The surface to keep in mind belongs to a DNA packaging protein: one face of a helix, with greasy side chains and a lysine, and an extended loop beside it. Our binder, a nanobody, covered that surface. All the structures and binding effects you will meet were computed, and none was measured.

Here is the target: MTVTVEDMRVMLNLDDDEGEKLLLVYIASATSFVKKAISTEADDAFFDRDDVAPLFKTAVMARTGTLYTYRVDTGDSSTYPIDATTNSIVGQLRGVYAVYAEEEANG

And here is the starting nanobody, numbered straight along its chain: QVQLQESGGGLVQPGGSLRLSCAASGSSISRYVAGWYRQAPGKQREPVAISISGDTLVYAEPVKGRFTISRDNAQNKVYLQMNSLKPEDTAVYYCWLLNERTEEDSWGQGTQVTVSS

A model of the two together, with the target as the first chain:
């Protein structure tokens, strides 16, 4: 479940050619951010699980949308506001990862 | 318009290190996505390392753990520290800035990095 530029254009109601360069960059940024926020040690197998992937994609899309929407409002600051949806999903997936990691250690 | 000037390229042996520097003028880089791309002979230009507002850093898989992008907003500079260099890292390296407000990008002239015995 990879977030695409087209996913973001649909979500943000953008024109077909709009935002190509920025969305590619923000998707990559959001993906890295959300993965690290959940666990710095989880591999792709965790993020590909059926009970993880849809939430993970949603969190990445929410963060990407926030980055794109607020790009003009950041002023001189390099910090973007953290979206409540992303925070909620990260919290949920940290819990899922803790169980997953314990199962892997015991198995 | 922002103007970009790279420096620090050169010839280095495998396992060596280089530090690329990119000086920006004409605007503050604080509102830009900053990055380094590279283009090897006969290949398309590809992203290497990207620094997105604040401390969010994204690396291409072949360079993870070996390359580090950083920036100094006060001096208006972007850096690429390249360690454990391999022959396949041989390419022209380009500094790149993307204006988050206008979606316009700017490219440097490129600096040659050659990794060879």
């Amino acid at each position: 479940m990879t977030v695409t530029v087209e996913d973001m254009r649909v979500m943000l109601n953008l024109d077909d050619d709009e935002g190509e360069k920025l969305l590619l960059v923000y998707i990559a940024s959001a993906t890295s951010f959300v993965k690290k926020a959940i666990s710095t040690e989880a591999d792709d197998a965790f993020f590909d699980r059926d009970d993880v992937a849809p939430l993970f994609k949603t969190a990445v899309m929410a963060r990407t949308g926030t980055l794109y929407t607020y790009r003009v409002d950041t002023g001189d600051s390099s910090t973007y506001p953290i979206d409540a949806t992303t925070n909620s999903i990260v919290g949920q997936l940290r819990g899922v990862y803790a169980v997953y990691a314990e199962e892997e250690a015991n198995g | 318009q922002v103007q970009l000037q790279e420096s620090g390229g050169g010839l280095v042996q495998p396992g060596g290190s280089l530090r690329l520097s990119c000086a920006a003028s004409g605007s503050s880089i604080s509102r830009y996505v900053a990055g380094w791309y590279r283009q090897a002979p006969g290949k398309q230009r590809e992203p290497v390392a990207i620094s997105i507002s604040g401390d969010t850093l994204v690396y291409a898989e072949p360079v993870k753990g070996r390359f580090t992008i950083s920036r100094d907003n006060a001096q208006n500079k972007v850096y690429l520290q390249m360690n454990s260099l391999k022959p396949e890292d041989t390419a022209v390296y380009y500094c790149w800035l993307l204006n988050e407000r206008t979606e316009e990008d700017s490219w440097g002239q490129g600096t040659q990095v050659t990794v060879s015995s």

In the starting model, the binder's V33, I50, I52 and W96 gathered around the target's V25, while CDR3 covered the target's K21, L22 and Y26. From here on, mutated positions are the binder's, and the residues they touch are the target's.

We began with G54A and L57M in CDR2, where G54 grazed S78 and L57 grazed S32. Following these mutations, the target was predicted to be bound about as well as before. Neither new residue held a contact, and the binder's T56 left S29. These fringe contacts apparently mattered little, and we kept the starting design.

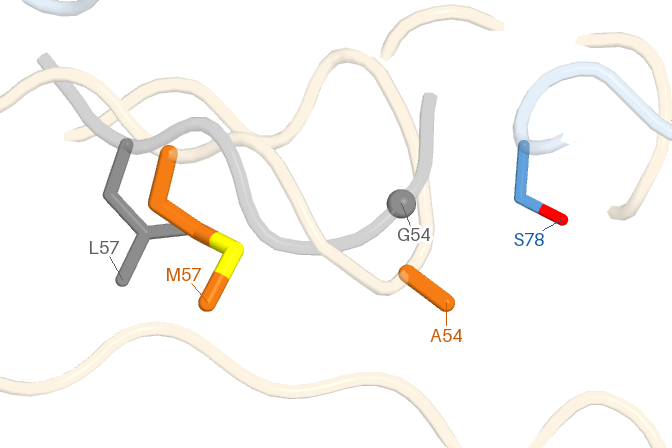
G54A and L57M near S78, with old side chains in gray, new ones in orange and target residues in blue. Here and below, any dashes link polar atoms that lie close in one sampled model; the text follows the consensus of the predictions, so the two can differ.

The next candidate combined V33A and L98N. V33 had rested on V25, and L98 on K21 and L22. Together they were predicted to be detrimental to binding, and the model found no reliable placement. Both removed hydrophobic surface, a plausible cause, but we could not apportion the blame.

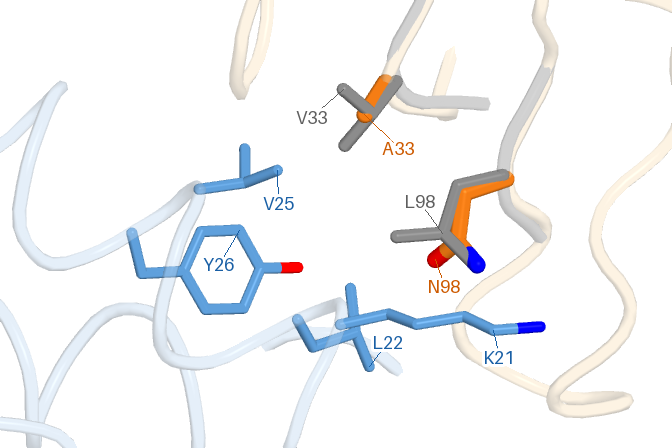
V33A and L98N overlaid on the earlier pose, with K21, L22, V25 and Y26.

Then came G54N, again replacing the glycine that brushed S78. Predicted affinity was essentially unchanged. Like alanine, asparagine found no lasting partner, so a side chain there seemed to add nothing.

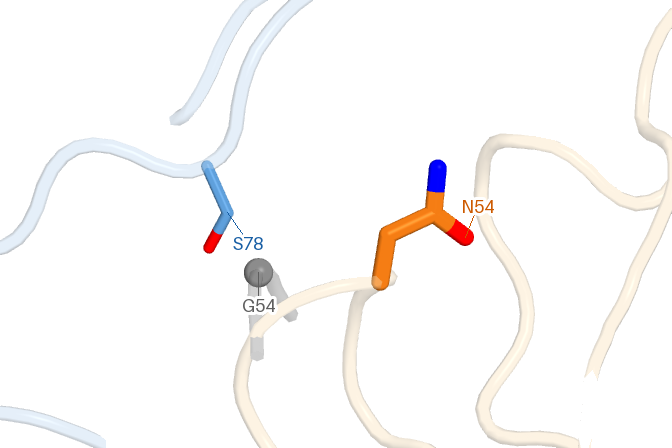
G54N beside the target's S78.

Next door we examined S53G, removing a serine that just reached Y80. Modelled binding was unaffected. Glycine skimmed S78 instead, suggesting that the serine had contributed little.

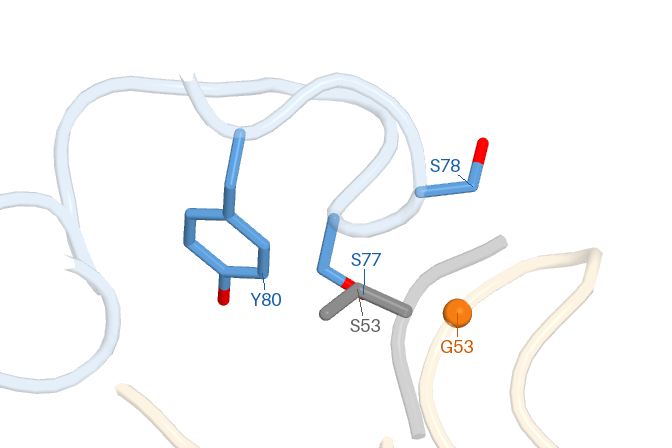
S53G with S77, S78 and Y80.

D105L, in CDR3, replaced an aspartate that lay against K21 and formed a salt bridge with it. What this did to predicted binding was reduce it. No dependable pose emerged, perhaps because leucine offered the lysine no opposite charge.

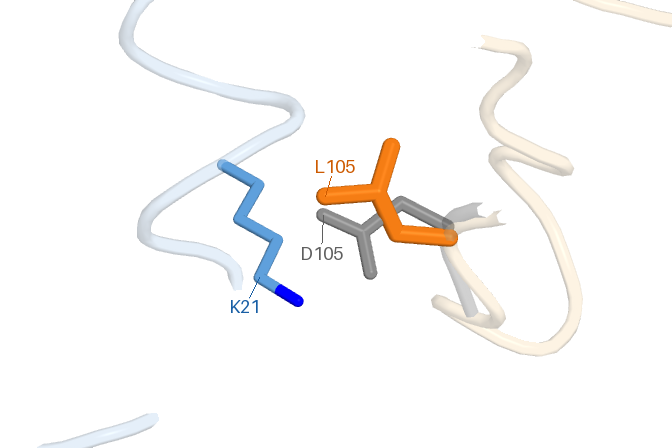
D105L overlaid on the earlier pose, beside K21.

Back in CDR2, I50W replaced an isoleucine that sat on V25. Following this mutation, the target was expected to be bound better. Tryptophan spread across L24, V25 and A28, its broad ring probably burying hydrophobic surface beyond isoleucine's reach. This became the best design so far.

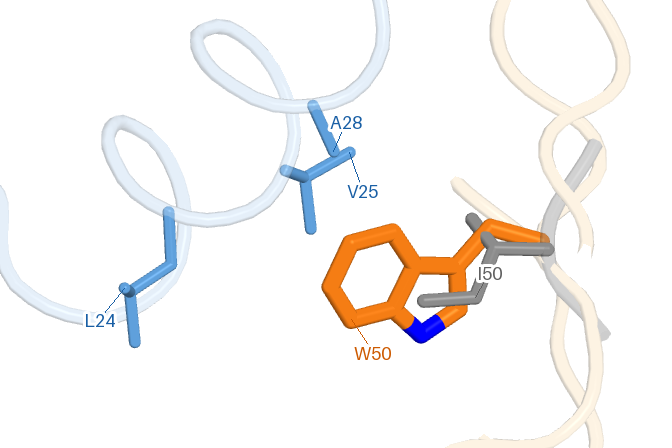
I50W with L24, V25 and A28.

W50M then exchanged that ring, lying over L24, V25 and A28, for a flexible chain. It was predicted to be detrimental. Methionine held only V25, and although the binder's E103 gained a hydrogen bond to the G19 backbone, the lost coverage seemed to count for more. Tryptophan stayed.

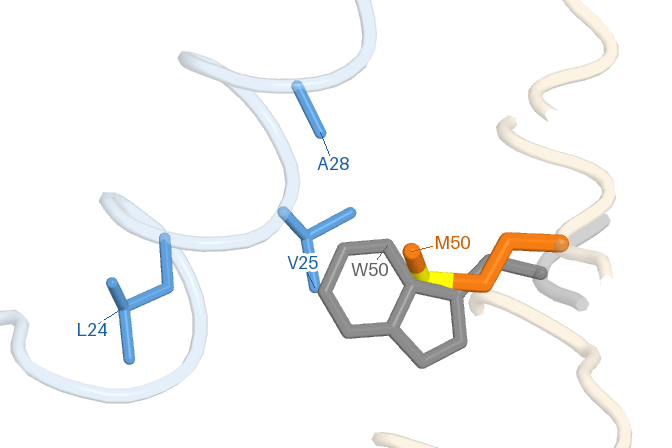
W50M with L24, V25 and A28.

R101G removed a CDR3 arginine that had no stable contact with the target. Computed affinity stayed about the same. Glycine made no contact either, as you might expect outside the interface.

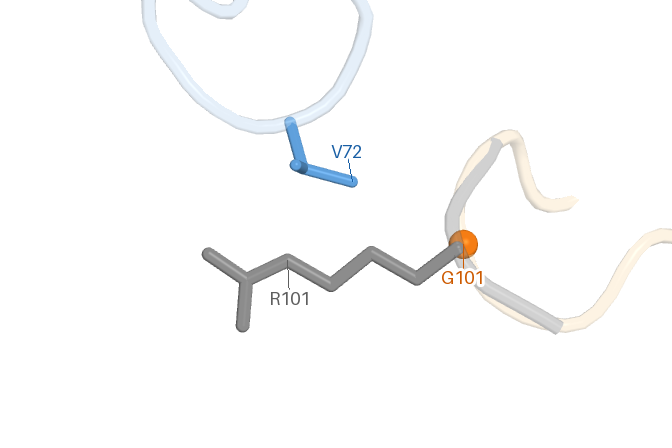
R101G near the target's V72.

We next examined L98Y, at the leucine lying on K21 and L22. Predicted binding was diminished. Tyrosine kept those neighbors and added V25, but the nanobody shifted, pulling its W50 off A28 and its I52 off Y26 and S29. The ring was probably too bulky to fit without disturbing CDR2.

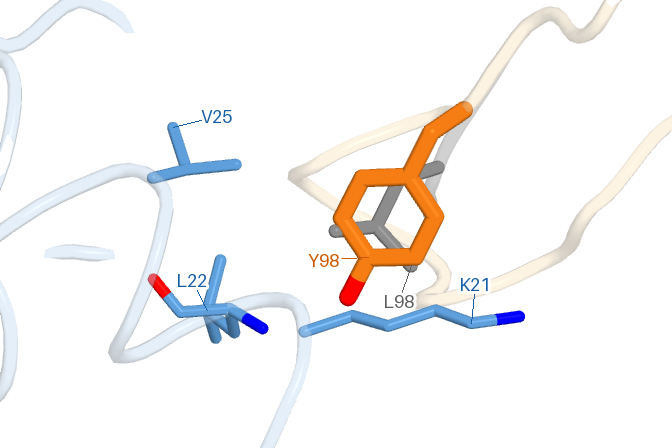
L98Y with K21, L22 and V25.

E100Y replaced a glutamate that hydrogen-bonded to Y26 and, through its backbone, to R71. This did essentially nothing to modelled binding. Tyrosine leaned on Y26 and preserved the backbone bond, so packing may have compensated for the missing polar contact. We kept glutamate.

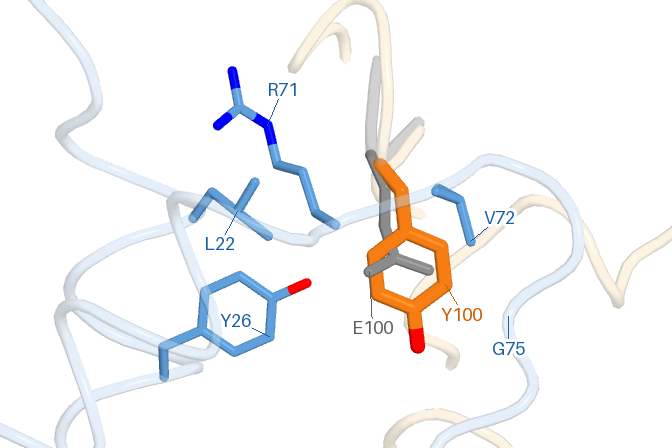
E100Y with L22, Y26, R71, V72 and G75.

D105E lengthened the acid paired with K21. Afterward, the target was predicted to be bound as well as by the best design so far. The packing and salt bridge survived, though the binder's W96 lost V25. Charge seemed more important than exact length, and aspartate remained.

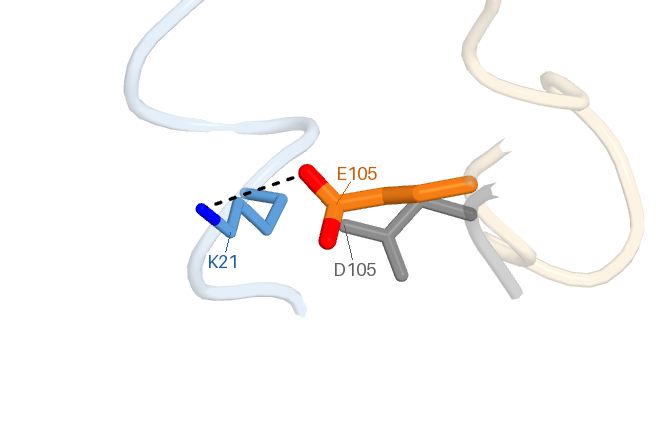
D105E beside K21.

In CDR1, R31N replaced an arginine that by then only brushed D73. The mutation was predicted to be neutral. Asparagine made no persistent contact, so that light touch had probably been worth little.

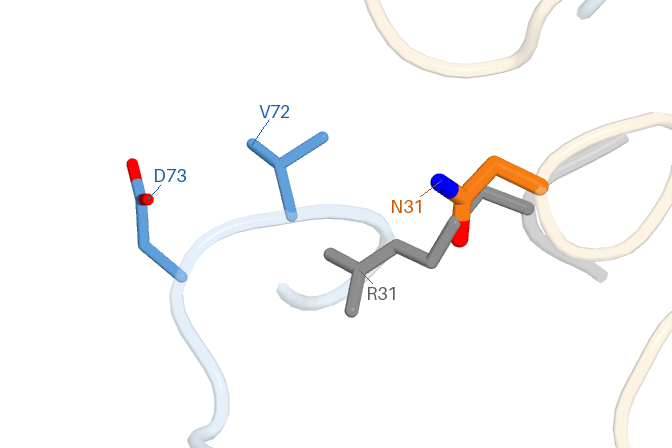
R31N with V72 and D73.

D105M returned to the aspartate bridging to K21. Predicted affinity fell. Methionine still lay against the lysine but could form no salt bridge, suggesting that packing alone was insufficient.

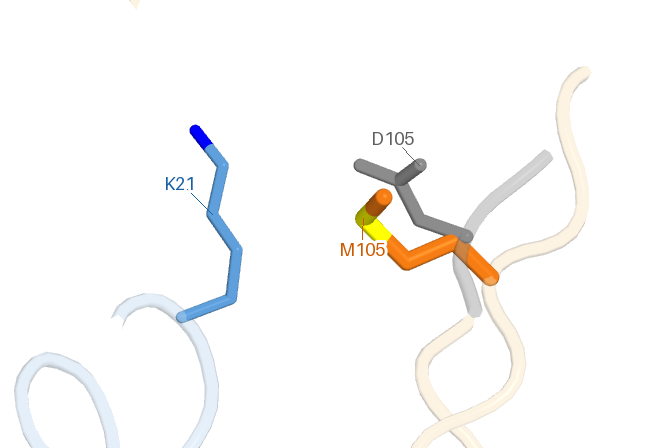
D105M beside K21.

Then we examined I52L with T56L. I52 had covered V25, Y26 and S29, while T56 sat on S29. Modelled binding was enhanced. L52 kept the same partners, L56 lightly touched S29, R63 and L67, and the binder's E103 gained a hydrogen bond to the G19 backbone. The contacts did not clearly explain the gain or single out either leucine. Both joined W50 in the best design so far.

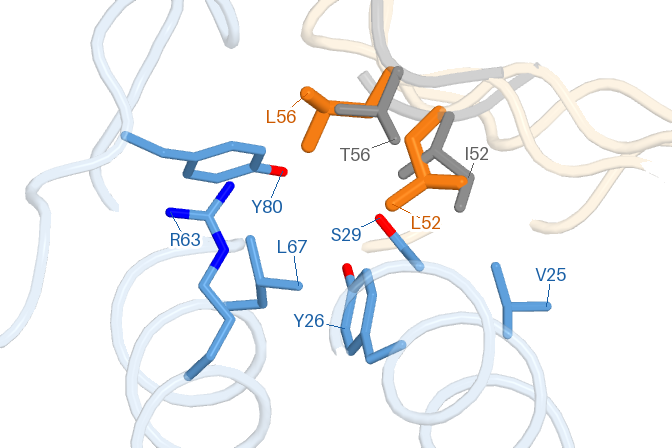
I52L and T56L with V25, Y26, S29, R63, L67 and Y80.

The next candidate paired L56M with L98G. L56 had skimmed S29, R63 and L67, and L98 had rested on K21 and L22. The pair sharply reduced predicted binding. M56 settled on L67 and Y80, and the binder's W96 reached K21, but G98 held nothing, L52 lost S29 and E100 lost L22. Emptying position 98 was the likelier cause, though neither mutation was tested alone.

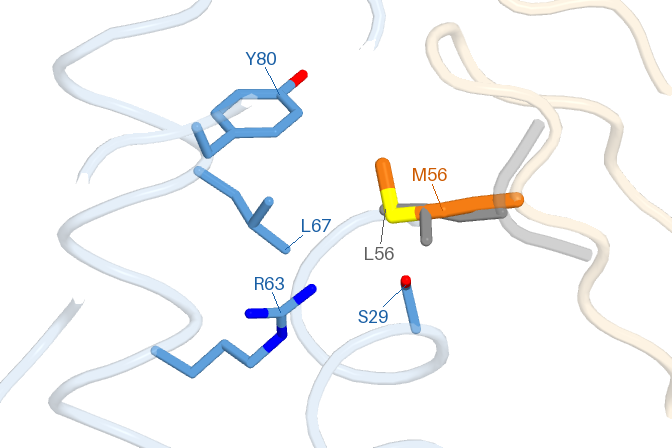
L56M with S29, R63, L67 and Y80.

W50I and L98K replaced the tryptophan over L24, V25 and A28 and the leucine over K21 and L22. Following these mutations, the target was expected to be bound far worse, and the model could not settle on a pose. Isoleucine had already proved the weaker choice in these predictions, and a lysine beside K21 may have added repulsion.

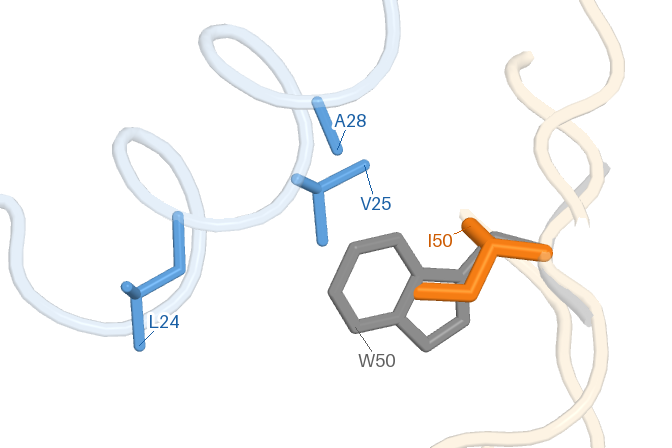
W50I overlaid on the earlier pose, with L24, V25 and A28.

D105R reversed the charge of the aspartate paired with K21. It was predicted to be strongly detrimental, leaving no trustworthy placement. Presumably, attraction had turned into repulsion between positive side chains.

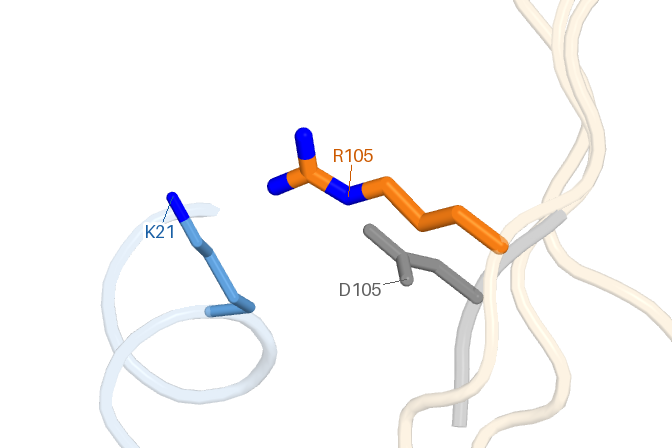
D105R beside K21.

L52S came with N99V. L52 had covered V25, Y26 and S29, whereas N99 only grazed L22. Computed affinity was reduced. Neither replacement maintained a contact, and the binder's E103 lost its bond to G19. Losing leucine's packing seemed the likelier explanation, although the pairing left that uncertain.

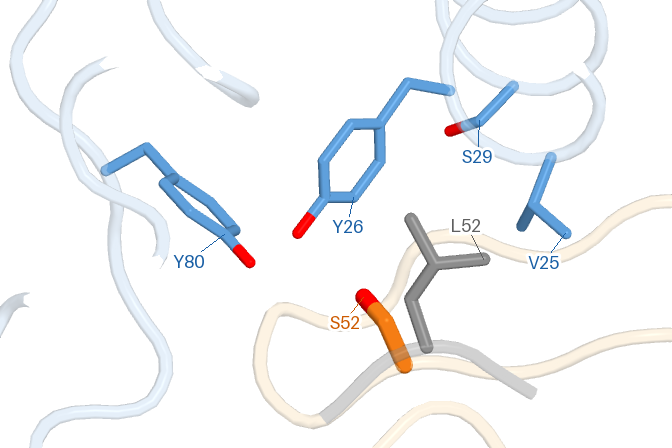
L52S with V25, Y26, S29 and Y80.

We also examined S53R, at the serine that lightly touched S77 and Y80. Predicted binding was enhanced. Arginine lay against Y80 and hydrogen-bonded to the backbones of Y70 and S77, while the binder's G54 gained a backbone-to-backbone bond with S78. Its length and hydrogen-bond donors probably let it fasten onto the target's loop as serine and glycine could not. We kept it.

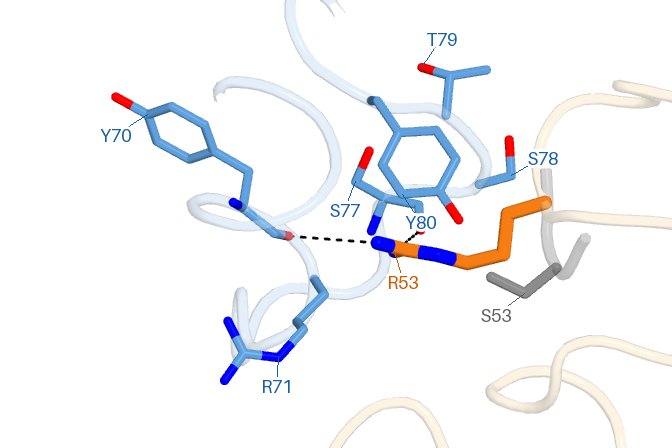
S53R with Y70, R71, S77, S78, T79 and Y80.

That gave us the best design overall, carrying I50W, I52L, S53R and T56L. It was predicted to bind far better than the start, with a confidently modelled interface.

Here is its sequence: QVQLQESGGGLVQPGGSLRLSCAASGSSISRYVAGWYRQAPGKQREPVAWSLRGDLLVYAEPVKGRFTISRDNAQNKVYLQMNSLKPEDTAVYYCWLLNERTEEDSWGQGTQVTVSS

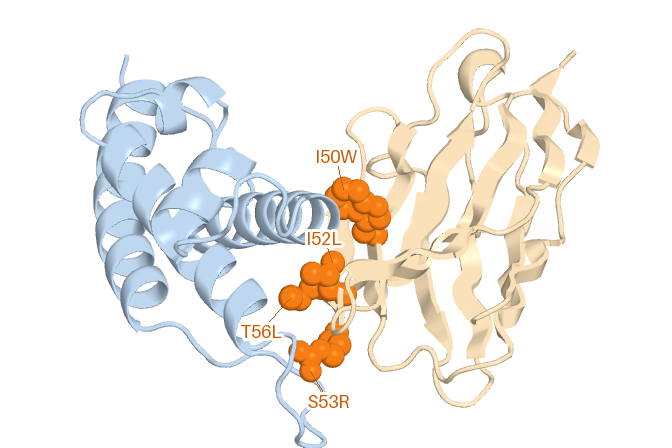
The final complex, with the target in pale blue, the binder in pale orange and the mutated side chains as orange spheres.

So what did this target want from a binder? The predictions favored hydrophobic cover around its V25: a broad tryptophan at binder position 50 spanning L24 to A28, and an aliphatic side chain at 52, alongside V33 and W96. They favored leucine at 98, over the target's K21 and L22, and an acid at 105, either aspartate or glutamate, facing K21. Toward the loop they favored arginine at 53, reaching the target's backbone and Y80. Leucine at 56 also ended up on Y80, though its own contribution was never isolated. Positions 31, 54, 57, 100 and 101 tolerated the substitutions tried.

The predictions argued against smaller side chains at 50, an uncharged or positive residue at 105, and a bulky ring at 98. More tentatively, because those mutations came in pairs, they also argued against serine at 52 and against glycine, asparagine or lysine at 98.